Designing a minibinder against YfhG

The target is the YfhG lipoprotein from Pseudomonadota.

Target sequence: MMTRTSLAGMATCALLLGACAAKPSTQTPVLVQTPPRVVVVADPQLTELLAYQSAVRLMTPSELVKAQLDLAKADHAPHNTIRRAMLQATVRGAGDLARAQALLEPLATATGKDGQLLAPLVQLLSSQYAELRRQEESIDKLNGQLRDAQRRIEQLNEKLEALKNIERSLSVRPAAGAPK

Starting binder sequence: DPELRKAYDEYIAIQSTLEAVSKSEYDHAVKQGDEKLAKVVYESYQANSDSNHEKLMERVKDIRERQAQ

Modelled complex:
Amino acid sequence: MMTRTSLAGMATCALLLGACAAKPSTQTPVLVQTPPRVVVVADPQLTELLAYQSAVRLMTPSELVKAQLDLAKADHAPHNTIRRAMLQATVRGAGDLARAQALLEPLATATGKDGQLLAPLVQLLSSQYAELRRQEESIDKLNGQLRDAQRRIEQLNEKLEALKNIERSLSVRPAAGAPK
Amino acid sequence: DPELRKAYDEYIAIQSTLEAVSKSEYDHAVKQGDEKLAKVVYESYQANSDSNHEKLMERVKDIRERQAQ
């Protein structure tokens, strides 16, 4: 049914191939920005933190509990604070995203060489957690609206039944008197 | 009742973990004078604890309904 597509294919294909060549350019900047800069810094803390994020996503609930308990005993160095935030954002219990953001907040304002090295990761995680919180808030609002709508339906049904009973009572009383 | 025992044991493990983690972070926030973090830790602890208790109550209700059938 798309005969335009067939006919324009030869000439439009050349233009689309030119436009499609931009697609590889889009992908290329992403690849250049990520791997070379991380490797050039060669900081094992960043590498370990990125690996930890990947590992946490694969943890079972039992493993998450153990990791949280282990980190509860660990010191409060920035790399451990970031790991705590990652665990909380993965467990996603009530209030966990807010806590994860609050744990990261002092690290976003930290100065010094280590603070500046970790700042891009902290900023990325904080932005991600803020977005996840917005999504959770939207879901909670929708659930509240659903419960409110259900209560309104119940109230309307009760009113409808009350009106039916009144109408039935009026019909019975007049009808019982009238047939005579 | 092994099903109710399992549900309660899992709830206790979750609560014990929540308490240990929250205490560690709260004490650190207080030590650093970070009142904002201390408040967030306390409020998230309360919300998480309430949510865990609600989930336990729902799970117990479901177990009892299945066993009554």

All structures and binding outcomes here are computed predictions, and none has been measured in an experiment.

What happens when the binder takes A20T and S44D together? A20, in its first helix, grazes target L69 and A72. S44, in its second, rests against target G95 and R99 and hydrogen bonds to R99.

Prediction: The pair is predicted to be severely damaging. No reliable bound structure emerges, so neither mutation can be singled out. The starting design remains the current lead.

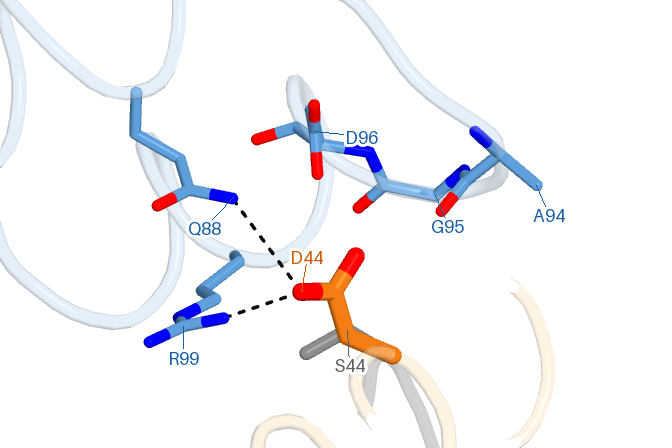
S44D beside target Q88, D96 and R99, with the old side chain gray, the new one orange and target residues blue. In every panel, a dashed line is a polar contact in that particular model; some don't hold up in repeat predictions, and the text doesn't count them.

How does a variant with A13Y and E25D fare? Both lie in the binder's first helix, where A13 has no lasting target contact and E25 leans on target L103.

Prediction: It is predicted to bind better and becomes the current lead. Y13 meets the hydrophobic V65 and L69 of the target, while D25 forms salt bridges with target R84 and R99. The aromatic ring adds nonpolar contact and the shorter acid seems better placed for the arginines, so either or both may help.

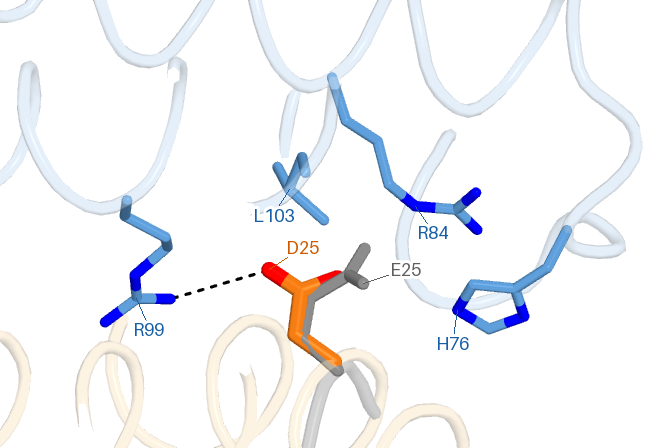
E25D among target H76, R84, R99 and L103.

What does V21Q do? Binder V21 sits in the first helix, against target Q68.

Prediction: Predicted affinity is far lower, and the mutation is dropped. Q21 finds no stable partner, and binder Y13, V41 and S44 each lose contact with part of the target. A long side chain may fit poorly here and unsettle both helices.

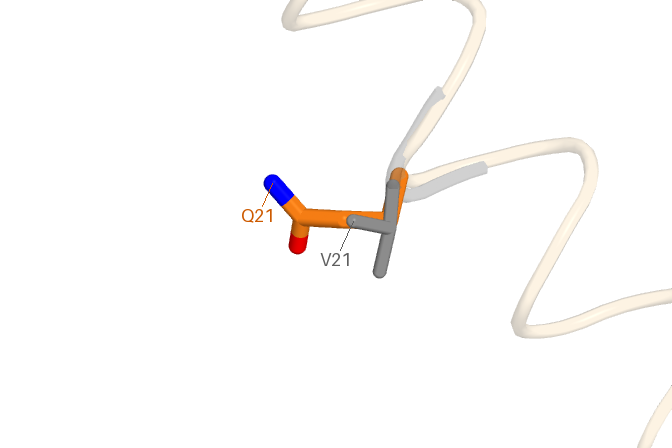
V21Q, with the old binder laid onto the new pose and no target residue near enough to draw.

What about A47K? A47, in the binder's second helix, touches A94 in a target loop.

Prediction: The lysine is predicted to be advantageous and joins the current lead. K47 still touches A94 but gains no salt bridge, and binder Y13, K36 and V40 lose some contact. The contacts do not explain the gain.

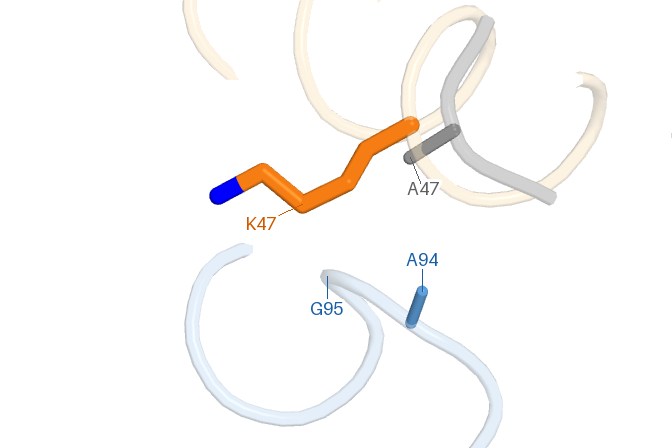
A47K next to target A94 and G95.

What follows from T17F with V21M? In the current lead, first-helix T17 lies against target V65 and L69, and V21 against target Q68.

Prediction: This variant is predicted to bind much worse and is set aside. F17 adds target Q68 to its neighbours, and M21 spreads across target Q68, L71, A72 and R84, while binder V41 leaves target R99. The extra bulk may disturb how the helices sit, though either mutation could be responsible.

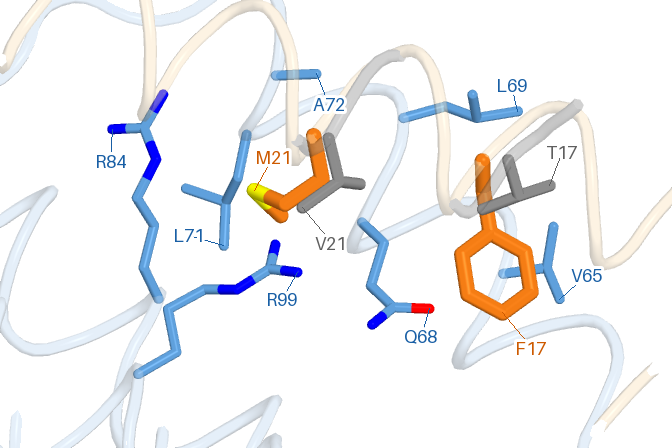
T17F and V21M with target residues including V65, Q68, L69, L71 and R84.

How does K36I change things? K36, in the binder's second helix, forms a salt bridge with target E105.

Prediction: Predicted affinity is lower, so the lysine stays. I36 cannot pair with the acid and finds no other steady contact. Leaving this position without any partner is a plausible cost, even though binder S44 gains hydrogen bonds elsewhere.

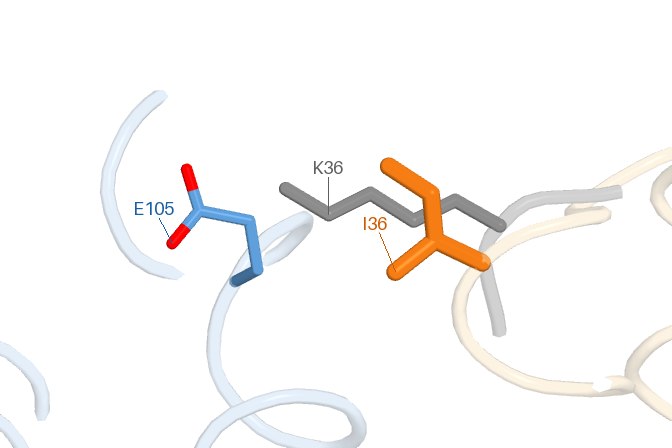
K36I near target E105.

What if V40I is combined with S51E? Along the binder's second helix, V40 contacts target A102 and S51 just brushes target A94.

Prediction: The combination is predicted to be strongly damaging and is not kept. I40 touches target A98, R99 and A102, and E51 hydrogen bonds to the backbone of target A94. These added contacts do not account for the loss, and the two effects cannot be separated.

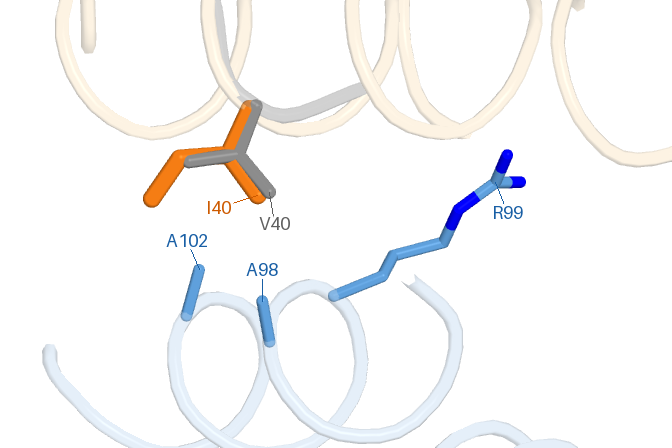
V40I with target A98, R99 and A102, the old binder laid onto the new pose.

What is the effect of N48L? Second-helix N48 nestles against the target loop at G93 and A94 and hydrogen bonds to target D96.

Prediction: The variant is predicted to bind far worse, and N48 is retained. L48 only skims D96, while binder S44 and K47 lose touch with target G95 and A94. Leucine is similar in size but its side chain cannot hydrogen bond, which suggests that the amide anchors this end of the helix.

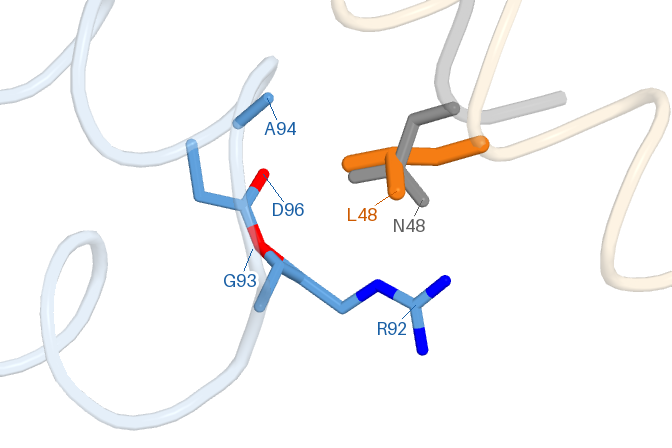
N48L beside target R92, G93, A94 and D96.

And D25A? In the current lead, binder D25 makes a salt bridge with target R99.

Prediction: Alanine is predicted to be severely damaging, and the lead is unchanged. No dependable complex is obtained. Since this mutation is made alone, it suggests that an acid facing the target's arginines is central to the interface.

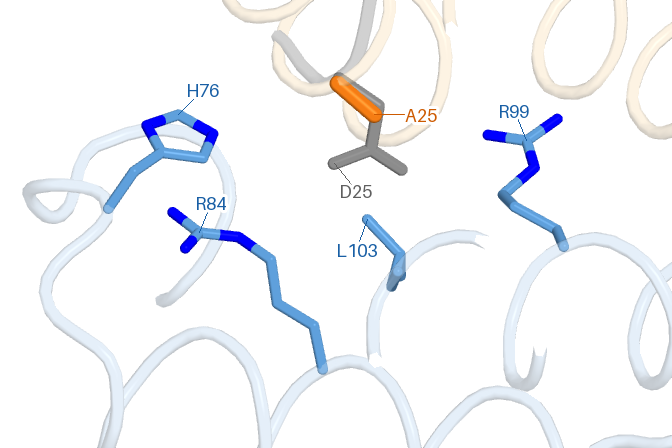
D25A with target H76, R84, R99 and L103, the variant laid onto the earlier design's pose.

Where do T17V and V21S lead? Binder T17 contacts target V65 and L69, and V21, a helical turn along, contacts target Q68.

Prediction: Predicted affinity is higher, and this variant becomes the current lead. V17 fits against target V65, Q68 and L69, and S21 hydrogen bonds to target R99 through both side chain and backbone. Binder S22 and S44 give up their bonds to R99, S44 bonds to target D96, and D25 gains one to target H76. Valine probably suits the largely nonpolar patch, and a small hydroxyl the arginine, but neither is tested alone.

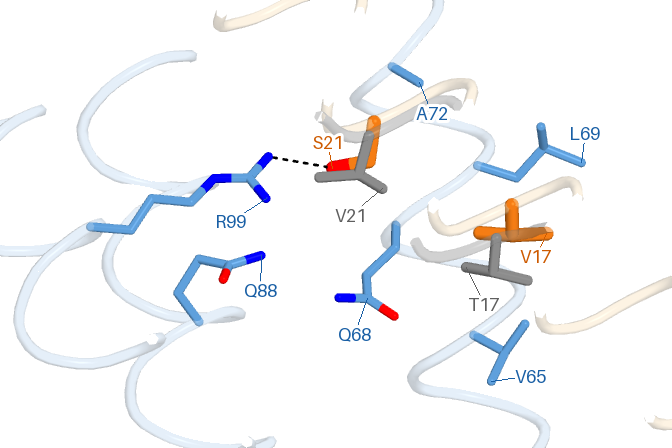
T17V and V21S with target V65, Q68, L69, A72, Q88 and R99.

What does K36Y bring? Binder K36 lies against target E105 and pairs with its charge.

Prediction: Tyrosine is predicted to be tolerated, with essentially no change, and the lead keeps K36. Y36 loses the salt bridge but settles on target A102, and binder S24 gains hydrogen bonds to target H76. Unlike isoleucine, tyrosine finds another partner, so the charge pair appears replaceable.

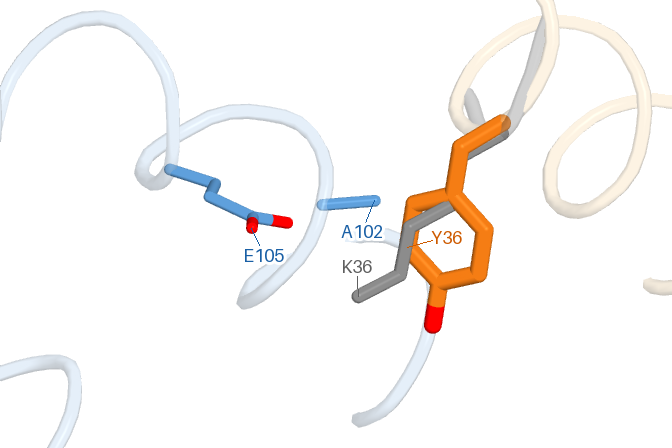
K36Y with target A102 and E105.

How do V41I and S44D act together? In the second helix, V41 contacts target R99, while S44 touches target G95 and R99 and hydrogen bonds to target D96.

Prediction: This variant is predicted to bind worse and is not carried forward. I41 hardly reaches R99. D44 makes a salt bridge with R99 and a hydrogen bond to target Q88, but the bond to D96 goes, and binder N48 loses both G93 and D96. An acid near D96 may be repelled and dislodge N48, although V41I could share the blame.

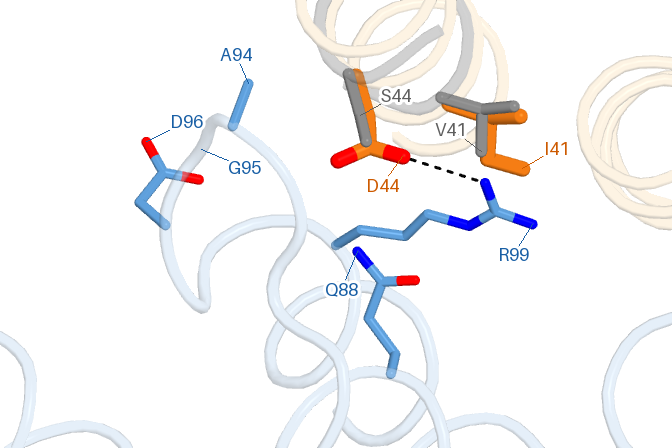
V41I and S44D with target Q88, A94, G95, D96 and R99.

What comes of A20G with D34R? Binder A20 lightly touches target L69 and A72, and D34, in the loop between the binder's helices, grazes target P106.

Prediction: Predicted affinity is much lower, so both are discarded. There is no trustworthy pose to inspect. Glycine might weaken the helix, or the charge reversal might upset the loop.

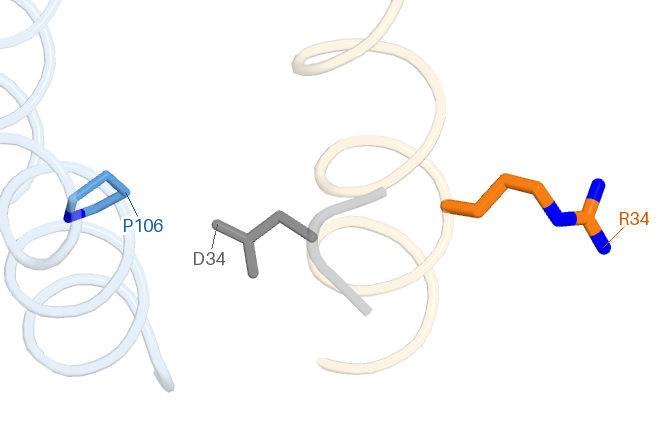
D34R near target P106, the variant laid onto the earlier design's pose.

How about A20K with D25Q? Binder A20 skims target L69 and A72, while D25 now forms salt bridges with target R84 and R99 and a hydrogen bond to target H76.

Prediction: The pair is predicted to be heavily damaging, and the lead stands. No convincing bound arrangement is found. Losing the negative charge could suffice, in keeping with D25A, but lysine may also crowd position 20.

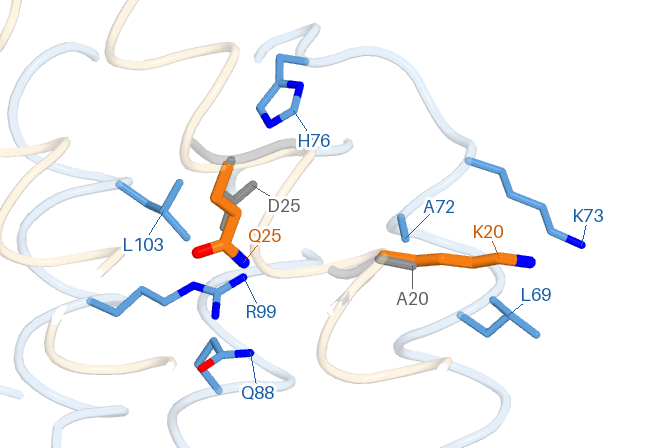
A20K and D25Q with target residues including L69, A72, H76 and R99, the variant laid onto the earlier design's pose.

What does S44Y do? Binder S44 sits against target G95 and R99 and hydrogen bonds to target D96.

Prediction: The variant is predicted to bind far worse and is rejected. Y44 touches target Q88, G95, D96 and R99 and hydrogen bonds to Q88 and D96, yet binder N48 again loses G93 and D96. The ring probably gains its contacts at the expense of that anchor.

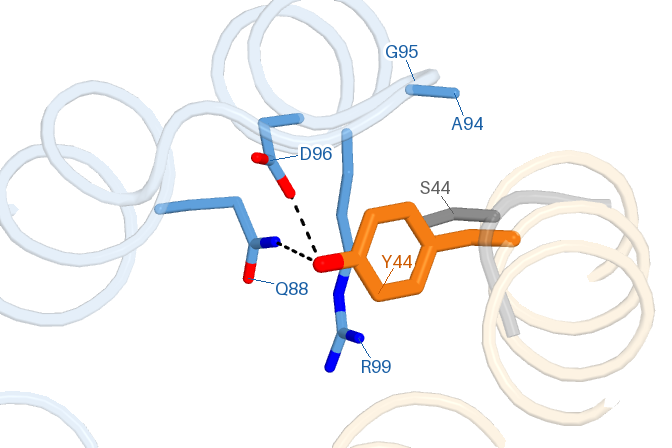
S44Y among target Q88, A94, G95, D96 and R99.

The best design overall carries A13Y, T17V, V21S, E25D and A47K. It is predicted to bind far better than the starting design, with a confidently modelled interface.

Final binder sequence: DPELRKAYDEYIYIQSVLEASSKSDYDHAVKQGDEKLAKVVYESYQKNSDSNHEKLMERVKDIRERQAQ

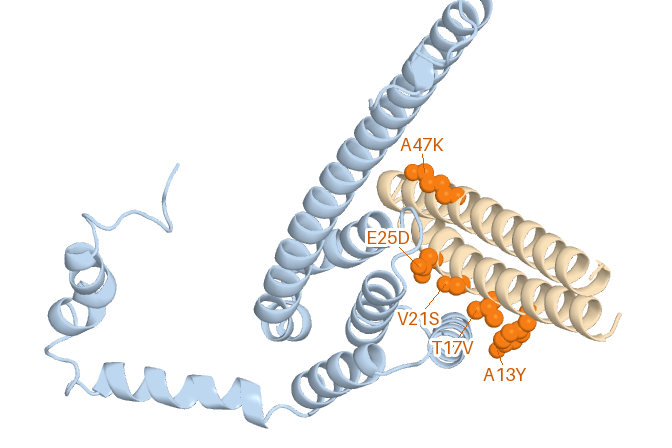
The final complex, target pale blue and binder pale orange, with side chains that differ from the start as orange spheres.

What, then, does YfhG want from a binder? The predictions favor an acid at binder position 25, facing target R84 and R99, and a small residue such as serine at 21. They favor tyrosine at 13 and valine at 17 over the target's V65 and L69 patch, though each arrives with a partner mutation. On the second helix, they favor a small serine at 44 and asparagine at 48, both bonding to target D96, and lysine over alanine at 47. Position 36 accepts lysine or tyrosine, but does less well with isoleucine. Binder L37, V40 and V41 supply nonpolar contact along target A98 to L103.

The predictions argue against removing the charge at 25, placing long side chains at 21, enlarging or charging 44, and making 48 hydrophobic. Alanine is the cautious choice at 20, since every variant that replaces it loses a reliable pose, albeit always alongside another mutation. Added contacts alone are a poor guide on this target, especially when they displace existing hydrogen bonds to D96.